The target is an EthD domain-containing protein from leotiomyceta: MSVYIYVSYPRKEGATFNMDYYLTTHMKIVDTHWRPYGMKSWSVVEFPPNDPSGMHVQAIMLWDSVEAFEKAIAANIPEVMEDLQYYSSEPPVRWYGNVAKTSGEGI

We start from this antibody Fv: VH: EVKLVESGGGLVKPGGSLKLSCAASGFTLSDYPMSWVRQTADKRLEWVASIHTNGRTLYSGSVKGRFTISRDIARNILYLQMSSLRSEDTAMYYCARLEDRRTPTAHWGQGTLVTVSS VL: DVVVTQTPLSLPVSLGDQASISCRSSEVHEWLLEFRYREWYLQKPGQSPKLLIYKLSNRAPGVPDRFSGSGSGTDFTLKISRVEAEDLGVYYCFDRFWRSYKFGGGTKLEIK

Backbone model:
Amino acid sequence: MSVYIYVSYPRKEGATFNMDYYLTTHMKIVDTHWRPYGMKSWSVVEFPPNDPSGMHVQAIMLWDSVEAFEKAIAANIPEVMEDLQYYSSEPPVRWYGNVAKTSGEGI
Amino acid sequence: EVKLVESGGGLVKPGGSLKLSCAASGFTLSDYPMSWVRQTADKRLEWVASIHTNGRTLYSGSVKGRFTISRDIARNILYLQMSSLRSEDTAMYYCARLEDRRTPTAHWGQGTLVTVSS
Amino acid sequence: DVVVTQTPLSLPVSLGDQASISCRSSEVHEWLLEFRYREWYLQKPGQSPKLLIYKLSNRAPGVPDRFSGSGSGTDFTLKISRVEAEDLGVYYCFDRFWRSYKFGGGTKLEIK
Repeated sequence: MSVYIYVSYPRKEGATFNMDYYLTTHMKIVDTHWRPYGMKSWSVVEFPPNDPSGMHVQAIMLWDSVEAFEKAIAANIPEVMEDLQYYSSEPPVRWYGNVAKTSGEGI
Repeated sequence: EVKLVESGGGLVKPGGSLKLSCAASGFTLSDYPMSWVRQTADKRLEWVASIHTNGRTLYSGSVKGRFTISRDIARNILYLQMSSLRSEDTAMYYCARLEDRRTPTAHWGQGTLVTVSS
Repeated sequence: DVVVTQTPLSLPVSLGDQASISCRSSEVHEWLLEFRYREWYLQKPGQSPKLLIYKLSNRAPGVPDRFSGSGSGTDFTLKISRVEAEDLGVYYCFDRFWRSYKFGGGTKLEIK
């Protein structure tokens, strides 16, 4: 069953996040290494400064299954996994949910 | 064979500057994350800085803003530029290729001594 | 920042004894543990540190099987099943997580 995986970076005092690097370089690295494991698509959102979630940046990824994502994590791919600490001062938080229904196509 | 050789240590007064070098052989330096680690007279070890394969850098809080890790890929040399030196920066400075996800090994040089004293 | 506490600071032994050295470090969220490296090093007099154990429990190449690493949660341990003269020196644990890379204070393994 397809899943959405959410990887979110908190907005907090003194935290840093290199958005340009993330969008132009890190996500290309992710595309190269994680698509073979079953990542189908992704979007990156930047939250407004006063968003109640307390989050700054979130990657939203559609995967074939949670097991597929877990295999990608277990592969421990250095190009992906080592890169995170260099663009974000804060470790991300992560969650996921099974896709129960989808609407809208081809945008 | 992997070999790391540090140089450039010496005696310097507080507030001074010094640039350390680490000549690498037996591997291409830019293919691995590289680090500087220091050891004080009481034998404590402290990580100083690292440079990622893509050139991005990390610094310990104790040296951030004062030290710069860099490399010359063509010459296979790692550098540590030290500025605003303090007595607590006195240590043996090691160049290291720490264990990473690629290889189950770690390689350290012999170290170069930096003494910061009036 | 990760805080690492290593005990004991000095460990006098007789040759042939078992030895145990412990480190305690900060908790890390379980899915982030793949970003965490816990290692053990031995430094002999006049030498640079040498890797014994990487990723908590794996022996580096050439390290004798009398060395073993283990741990759970915040604690990790190095054991030497039968101490030999070549094992004497200072042992350091090393905990790398995110932008925090911290060594333990060291344990001097010496003849009593």

The site centres on a largely helical stretch from Ile73 to Tyr87, continues through a loop to Arg94, and takes in Tyr21 nearby. Antibody residues carry H: or L: for the heavy or light chain, each numbered sequentially, while target residues have no prefix. Every structure and binding change we discuss is computed rather than measured. Each variant is built on the best design so far, the template.

## Variant 1: L:L32I

We begin in CDR-L1 with L:L32I, where the leucine rests against Pro91. Predicted binding is reduced. No reliable pose emerges, so contacts cannot tell us why.

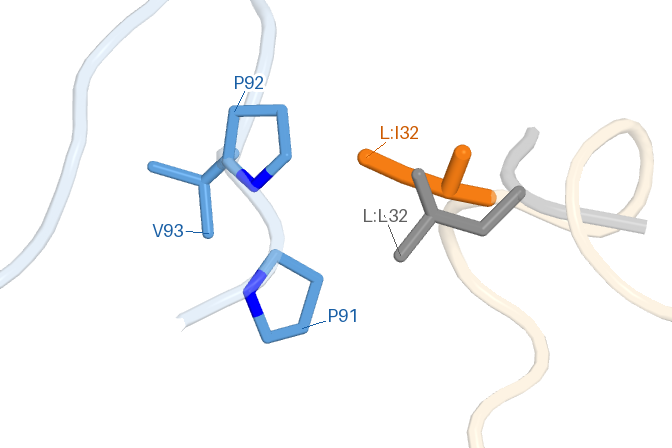
L:L32I near Pro91, Pro92 and Val93, with the old side chain gray, the new one orange and target residues blue. Here and below, any dashes link polar atoms that lie close in one sampled model; the text goes by what most predictions agree on, which may be fewer bonds.

## Variant 2: H:R56Y

Over in CDR-H2, H:R56Y replaces an arginine lying against Tyr21 and Tyr86. The modelled interaction gets much weaker, and the antibody's placement becomes uncertain. Perhaps a rigid ring cannot settle against those tyrosines as a flexible arginine can.

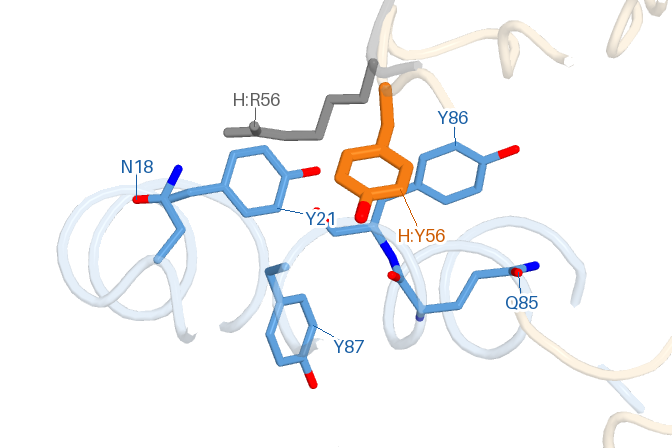
H:R56Y laid onto the template's pose, near Tyr21 and Tyr86.

## Variant 3: H:R56I

H:R56I offers the same two tyrosines an aliphatic group in place of arginine. The predicted loss is large, again without a dependable pose. Together, the two substitutions suggest that arginine's reach and charge matter here, since cations pair well with aromatic rings.

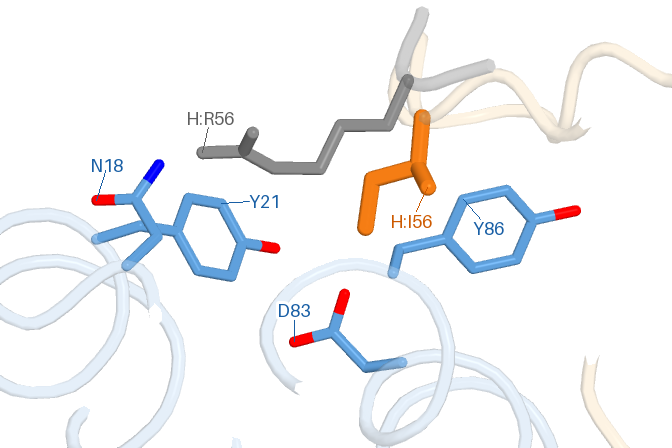
H:R56I overlaid on the template's pose, beside Tyr21, Asp83 and Tyr86.

## Variant 4: H:L58I

H:L58I moves the branch point of a side chain touching Gln85 and Tyr86. Predicted binding is improved, and this becomes our template. Isoleucine keeps both partners and L:Tyr101 now meets Gln85, although L:Glu34 leaves Met81 and L:Trp98 loses its hydrogen bond to the Ser89 backbone. The new shape may seat Gln85 better between the chains.

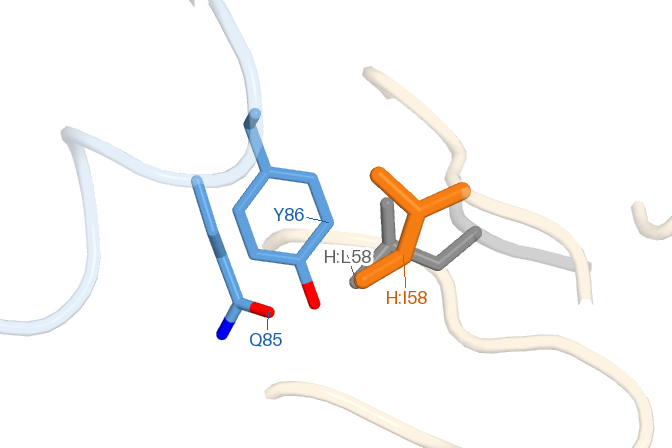
H:L58I beside Gln85 and Tyr86.

## Variant 5: H:D100E

In CDR-H3, H:D100E lengthens an aspartate that only grazes Pro78 and Glu82. The modelled interaction gets weaker. The glutamate puts its negative charge near Glu82, and that repulsion probably outweighs a new salt bridge from L:Glu34 to Arg94.

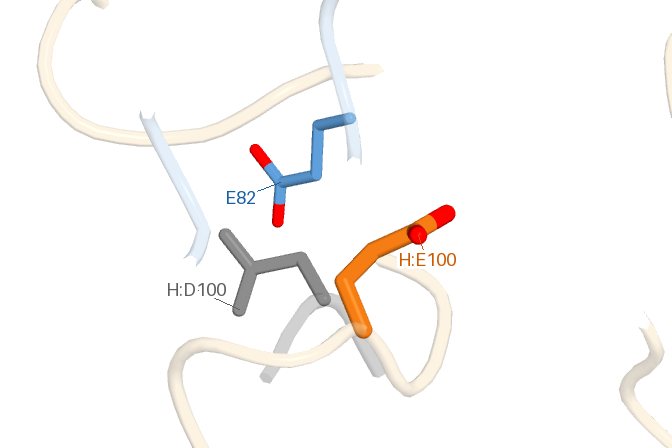
H:D100E next to Glu82.

## Variant 6: H:R102L

H:R102L puts leucine where arginine leans on Pro78. We see a large predicted loss, with no trustworthy pose. Pro78 has acidic neighbours, Glu79 and Glu82, so a positive side chain plausibly suits this patch better than a purely hydrophobic one.

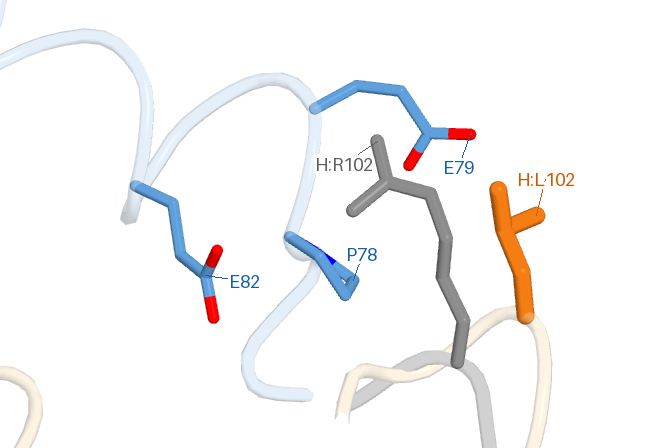
H:R102L with Pro78, Glu79 and Glu82.

## Variant 7: H:I58V

H:I58V trims one carbon from the isoleucine against Gln85 and Tyr86. Predicted binding is sharply reduced, and the complex has no clear arrangement. Valine branches just as isoleucine does, so the position seems to need length as well as shape.

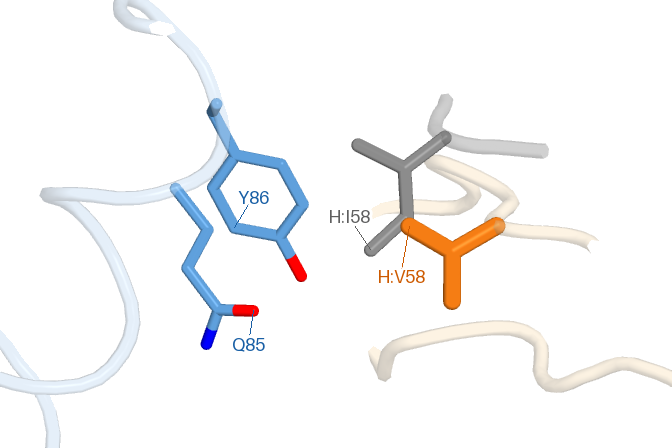
H:I58V alongside Gln85 and Tyr86.

## Variant 8: H:R101G

H:R101G removes a side chain that hydrogen-bonds to Asn76, lies along Pro78 and Met81, and forms a salt bridge with Glu82. The modelled interaction gets far weaker. Glycine merely brushes Pro78, and L:Tyr37 loses its hydrogen bond to Glu82. Light-chain contacts gained at Pro91 and Ser89 apparently cannot compensate.

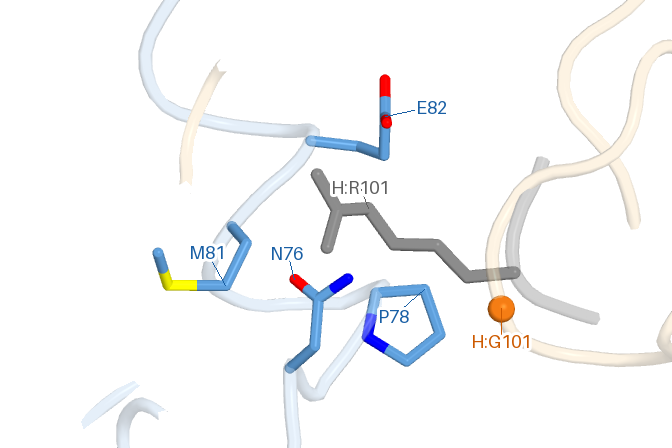
H:R101G among Asn76, Pro78, Met81 and Glu82.

## Variant 9: L:L32I

L:L32I returns on the H:L58I template, where the leucine only skims Pro91 and Pro92. The result is a predicted loss. Isoleucine does contact Pro91, and L:Glu34 pairs with Arg94, but L:Tyr101 leaves Gln85 and L:Tyr37 switches its hydrogen bond from Glu82 to Asn76. The cost may lie in those shifts.

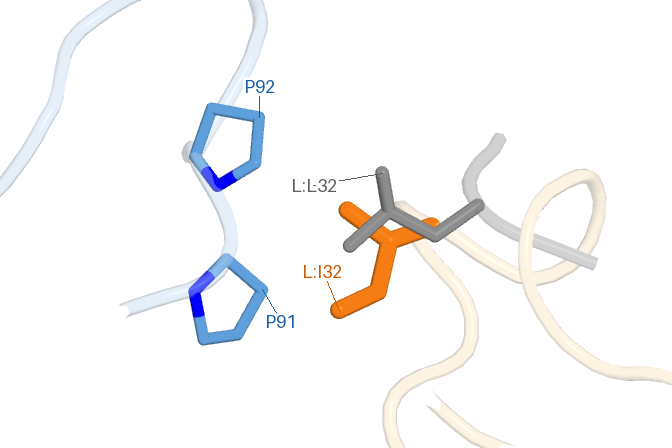
L:L32I beside Pro91 and Pro92.

## Variant 10: L:R99N

Now to CDR-L3. L:R99N replaces an arginine that hydrogen-bonds to the Gln85 backbone and rests against Gln85 and Ser89. Predicted binding is greatly reduced, leaving no convincing pose. Asparagine can donate hydrogen bonds, but it is probably too short to stand in.

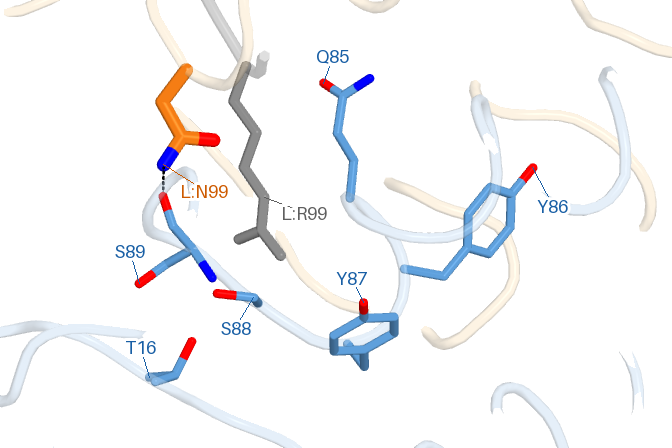
L:R99N near Thr16 and the stretch from Gln85 to Ser89.

## Variant 11: L:R99S

L:R99S exchanges that same arginine, beside Gln85 and Ser89, for serine. This too brings a large predicted loss and an unresolved pose. Polarity alone seems insufficient without arginine's long chain and guanidinium tip.

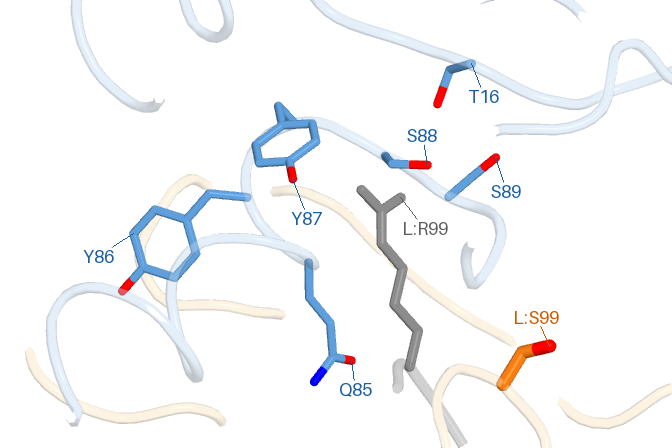
L:R99S with Gln85, Tyr86, Ser88 and Ser89.

## Variant 12: H:H52S

H:H52S replaces a histidine that hydrogen-bonds to Asp83 and touches Tyr86. The modelled interaction gets stronger, so we carry the substitution forward. Serine still touches Tyr86, and salt bridges form from H:Arg102 to Glu82 and from L:Glu34 to Arg94, while L:Trp31 draws back from Pro92 and Arg94. A smaller residue may let the antibody settle where those charges can pair.

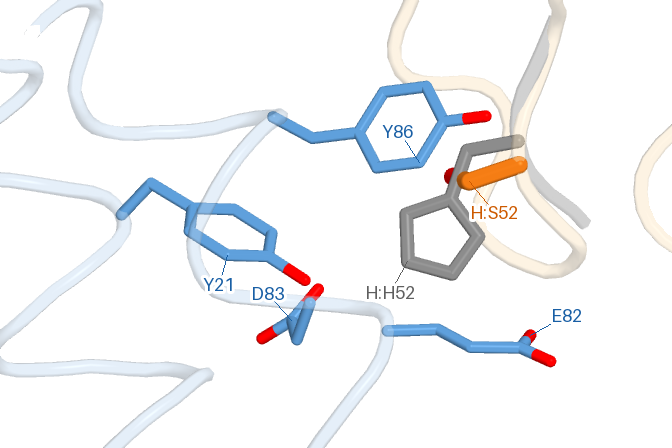
H:H52S among Tyr21, Glu82, Asp83 and Tyr86.

## Variant 13: H:P33S

In CDR-H1, H:P33S changes a proline in faint contact with Glu82 and Tyr86. Predicted binding is reduced. Serine hydrogen-bonds to Glu82, but H:Arg102 moves its salt bridge from Glu82 to Glu79, and H:Arg101 lifts off Pro78 and Met81. The added bond probably does not repay the lost packing and rigidity.

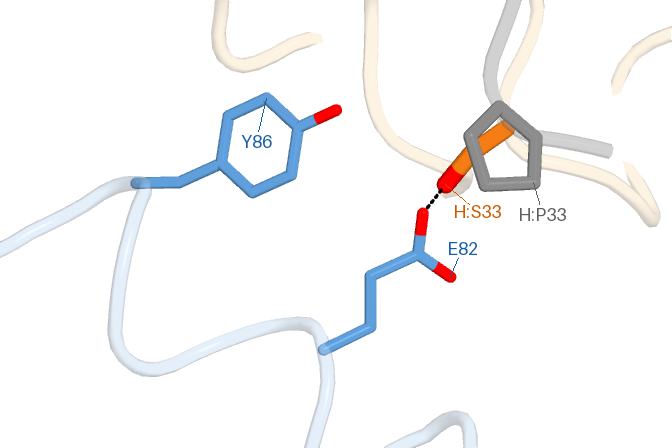
H:P33S next to Glu82 and Tyr86.

## Variant 14: L:L32I

With H:H52S in place, L:L32I now alters a leucine sitting against Pro92. The modelled interaction gets weaker. Isoleucine contacts Pro91 instead, and the Glu82 salt bridge passes from H:Arg102 to H:Arg101. Losses on three templates suggest that this loop dislikes a branch so close to its backbone.

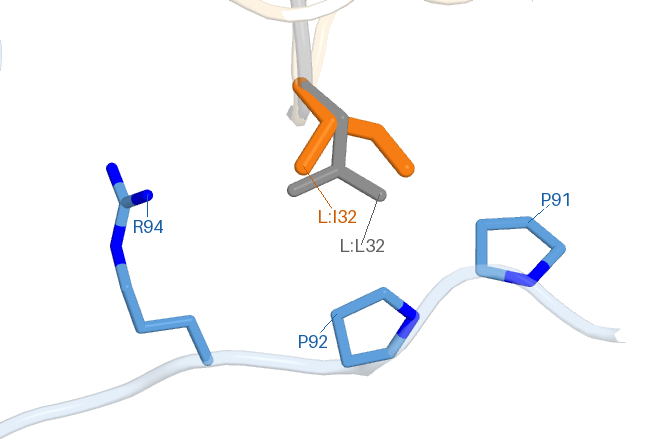
L:L32I with Pro91, Pro92 and Arg94.

## Variant 15: L:W31V

Next door, L:W31V replaces a tryptophan that now hardly reaches Pro92 and Arg94. We get a predicted gain and a new template. Valine makes no lasting target contact, yet hydrogen bonds appear from H:Thr53 to Glu82 and from H:Asn54 to Asp83. The benefit looks indirect, with less bulk here perhaps letting CDR-H2 sit closer.

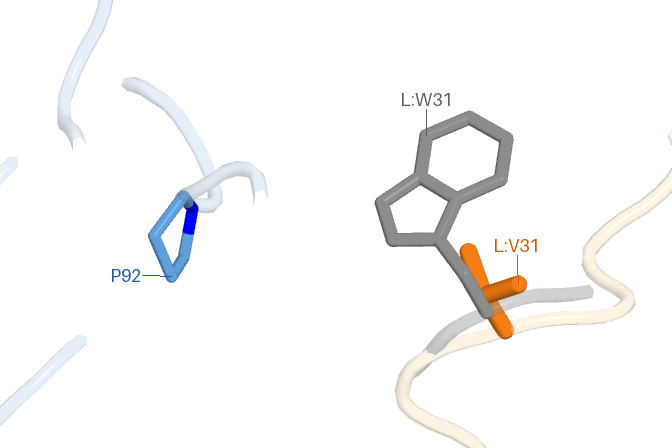
L:W31V near Pro92.

## Variant 16: L:E34K

L:E34K reverses the charge of a glutamate that touches Ile73 and Met81 and forms a salt bridge with Arg94. Predicted binding is heavily reduced. Lysine keeps the packing but brings a positive charge close to Arg94, and H:Thr53 loses its hold on Glu82. Repulsion replacing attraction is the likely cause.

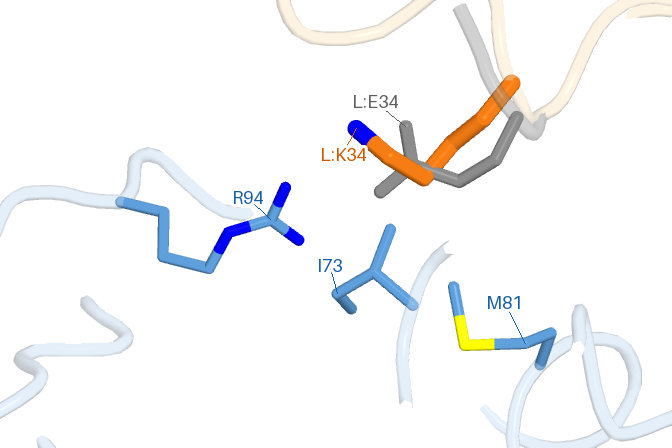
L:E34K among Ile73, Met81 and Arg94.

## Variant 17: L:R99K

L:R99K conserves the charge of an arginine that now hydrogen-bonds to the backbones of Gln85 and Tyr86 and touches Ser89. The modelled interaction gets much weaker. Lysine makes only glancing contact with Gln85, Ser88 and Ser89, while H:Thr53, H:Ile58 and L:Trp98 also give up contacts. Alongside asparagine and serine, this points to a need for the guanidinium's hydrogen-bonding geometry.

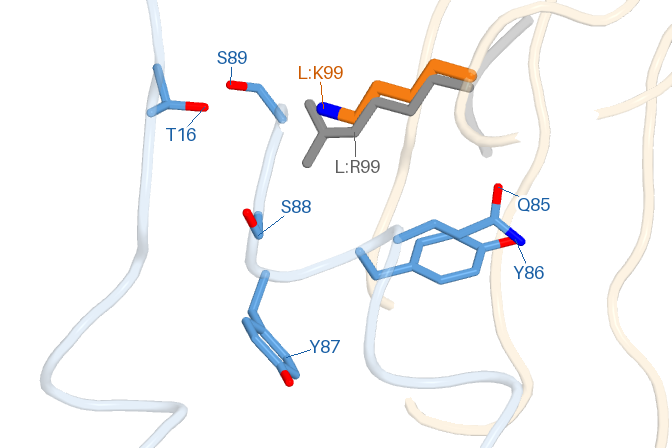
L:R99K beside Gln85, Tyr86, Ser88 and Ser89.

## The design and its lessons

Our best design is variant 15, H:L58I + H:H52S + L:W31V, with predicted binding greatly improved over the start: VH: EVKLVESGGGLVKPGGSLKLSCAASGFTLSDYPMSWVRQTADKRLEWVASISTNGRTIYSGSVKGRFTISRDIARNILYLQMSSLRSEDTAMYYCARLEDRRTPTAHWGQGTLVTVSS VL: DVVVTQTPLSLPVSLGDQASISCRSSEVHEVLLEFRYREWYLQKPGQSPKLLIYKLSNRAPGVPDRFSGSGSGTDFTLKISRVEAEDLGVYYCFDRFWRSYKFGGGTKLEIK

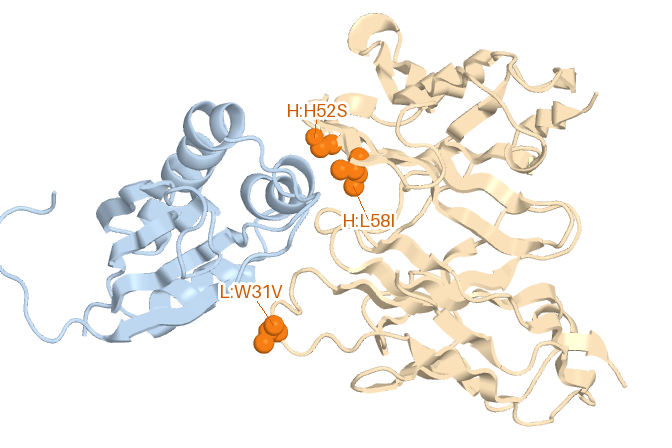
The whole final complex, with the target pale blue, the antibody pale orange and the side chains that differ from the start as orange spheres.

So what does this target want? The predictions favor arginine in four places: H:Arg56 against Tyr21 and Tyr86, H:Arg101 across Asn76, Pro78 and Met81, H:Arg102 paired with Glu82, and L:Arg99 bonded to the backbone of Gln85 and Tyr86. They also favor an acid at L:34 facing Arg94, isoleucine at H:58, leucine at L:32 and proline at H:33. The aromatic L:Phe35 and L:Trp98 cover the surface from Met81 and Leu84 to Pro92, while H:Thr53 and H:Asn54 supply hydrogen bonds, though no variant tests these four.

Smaller residues are favored at H:52 and L:31, apparently because they let contacts form elsewhere. The predictions argue against pushing like charges toward Glu82 or Arg94, shortening H:Ile58, or trading away the four arginines, which at L:99 holds even for lysine.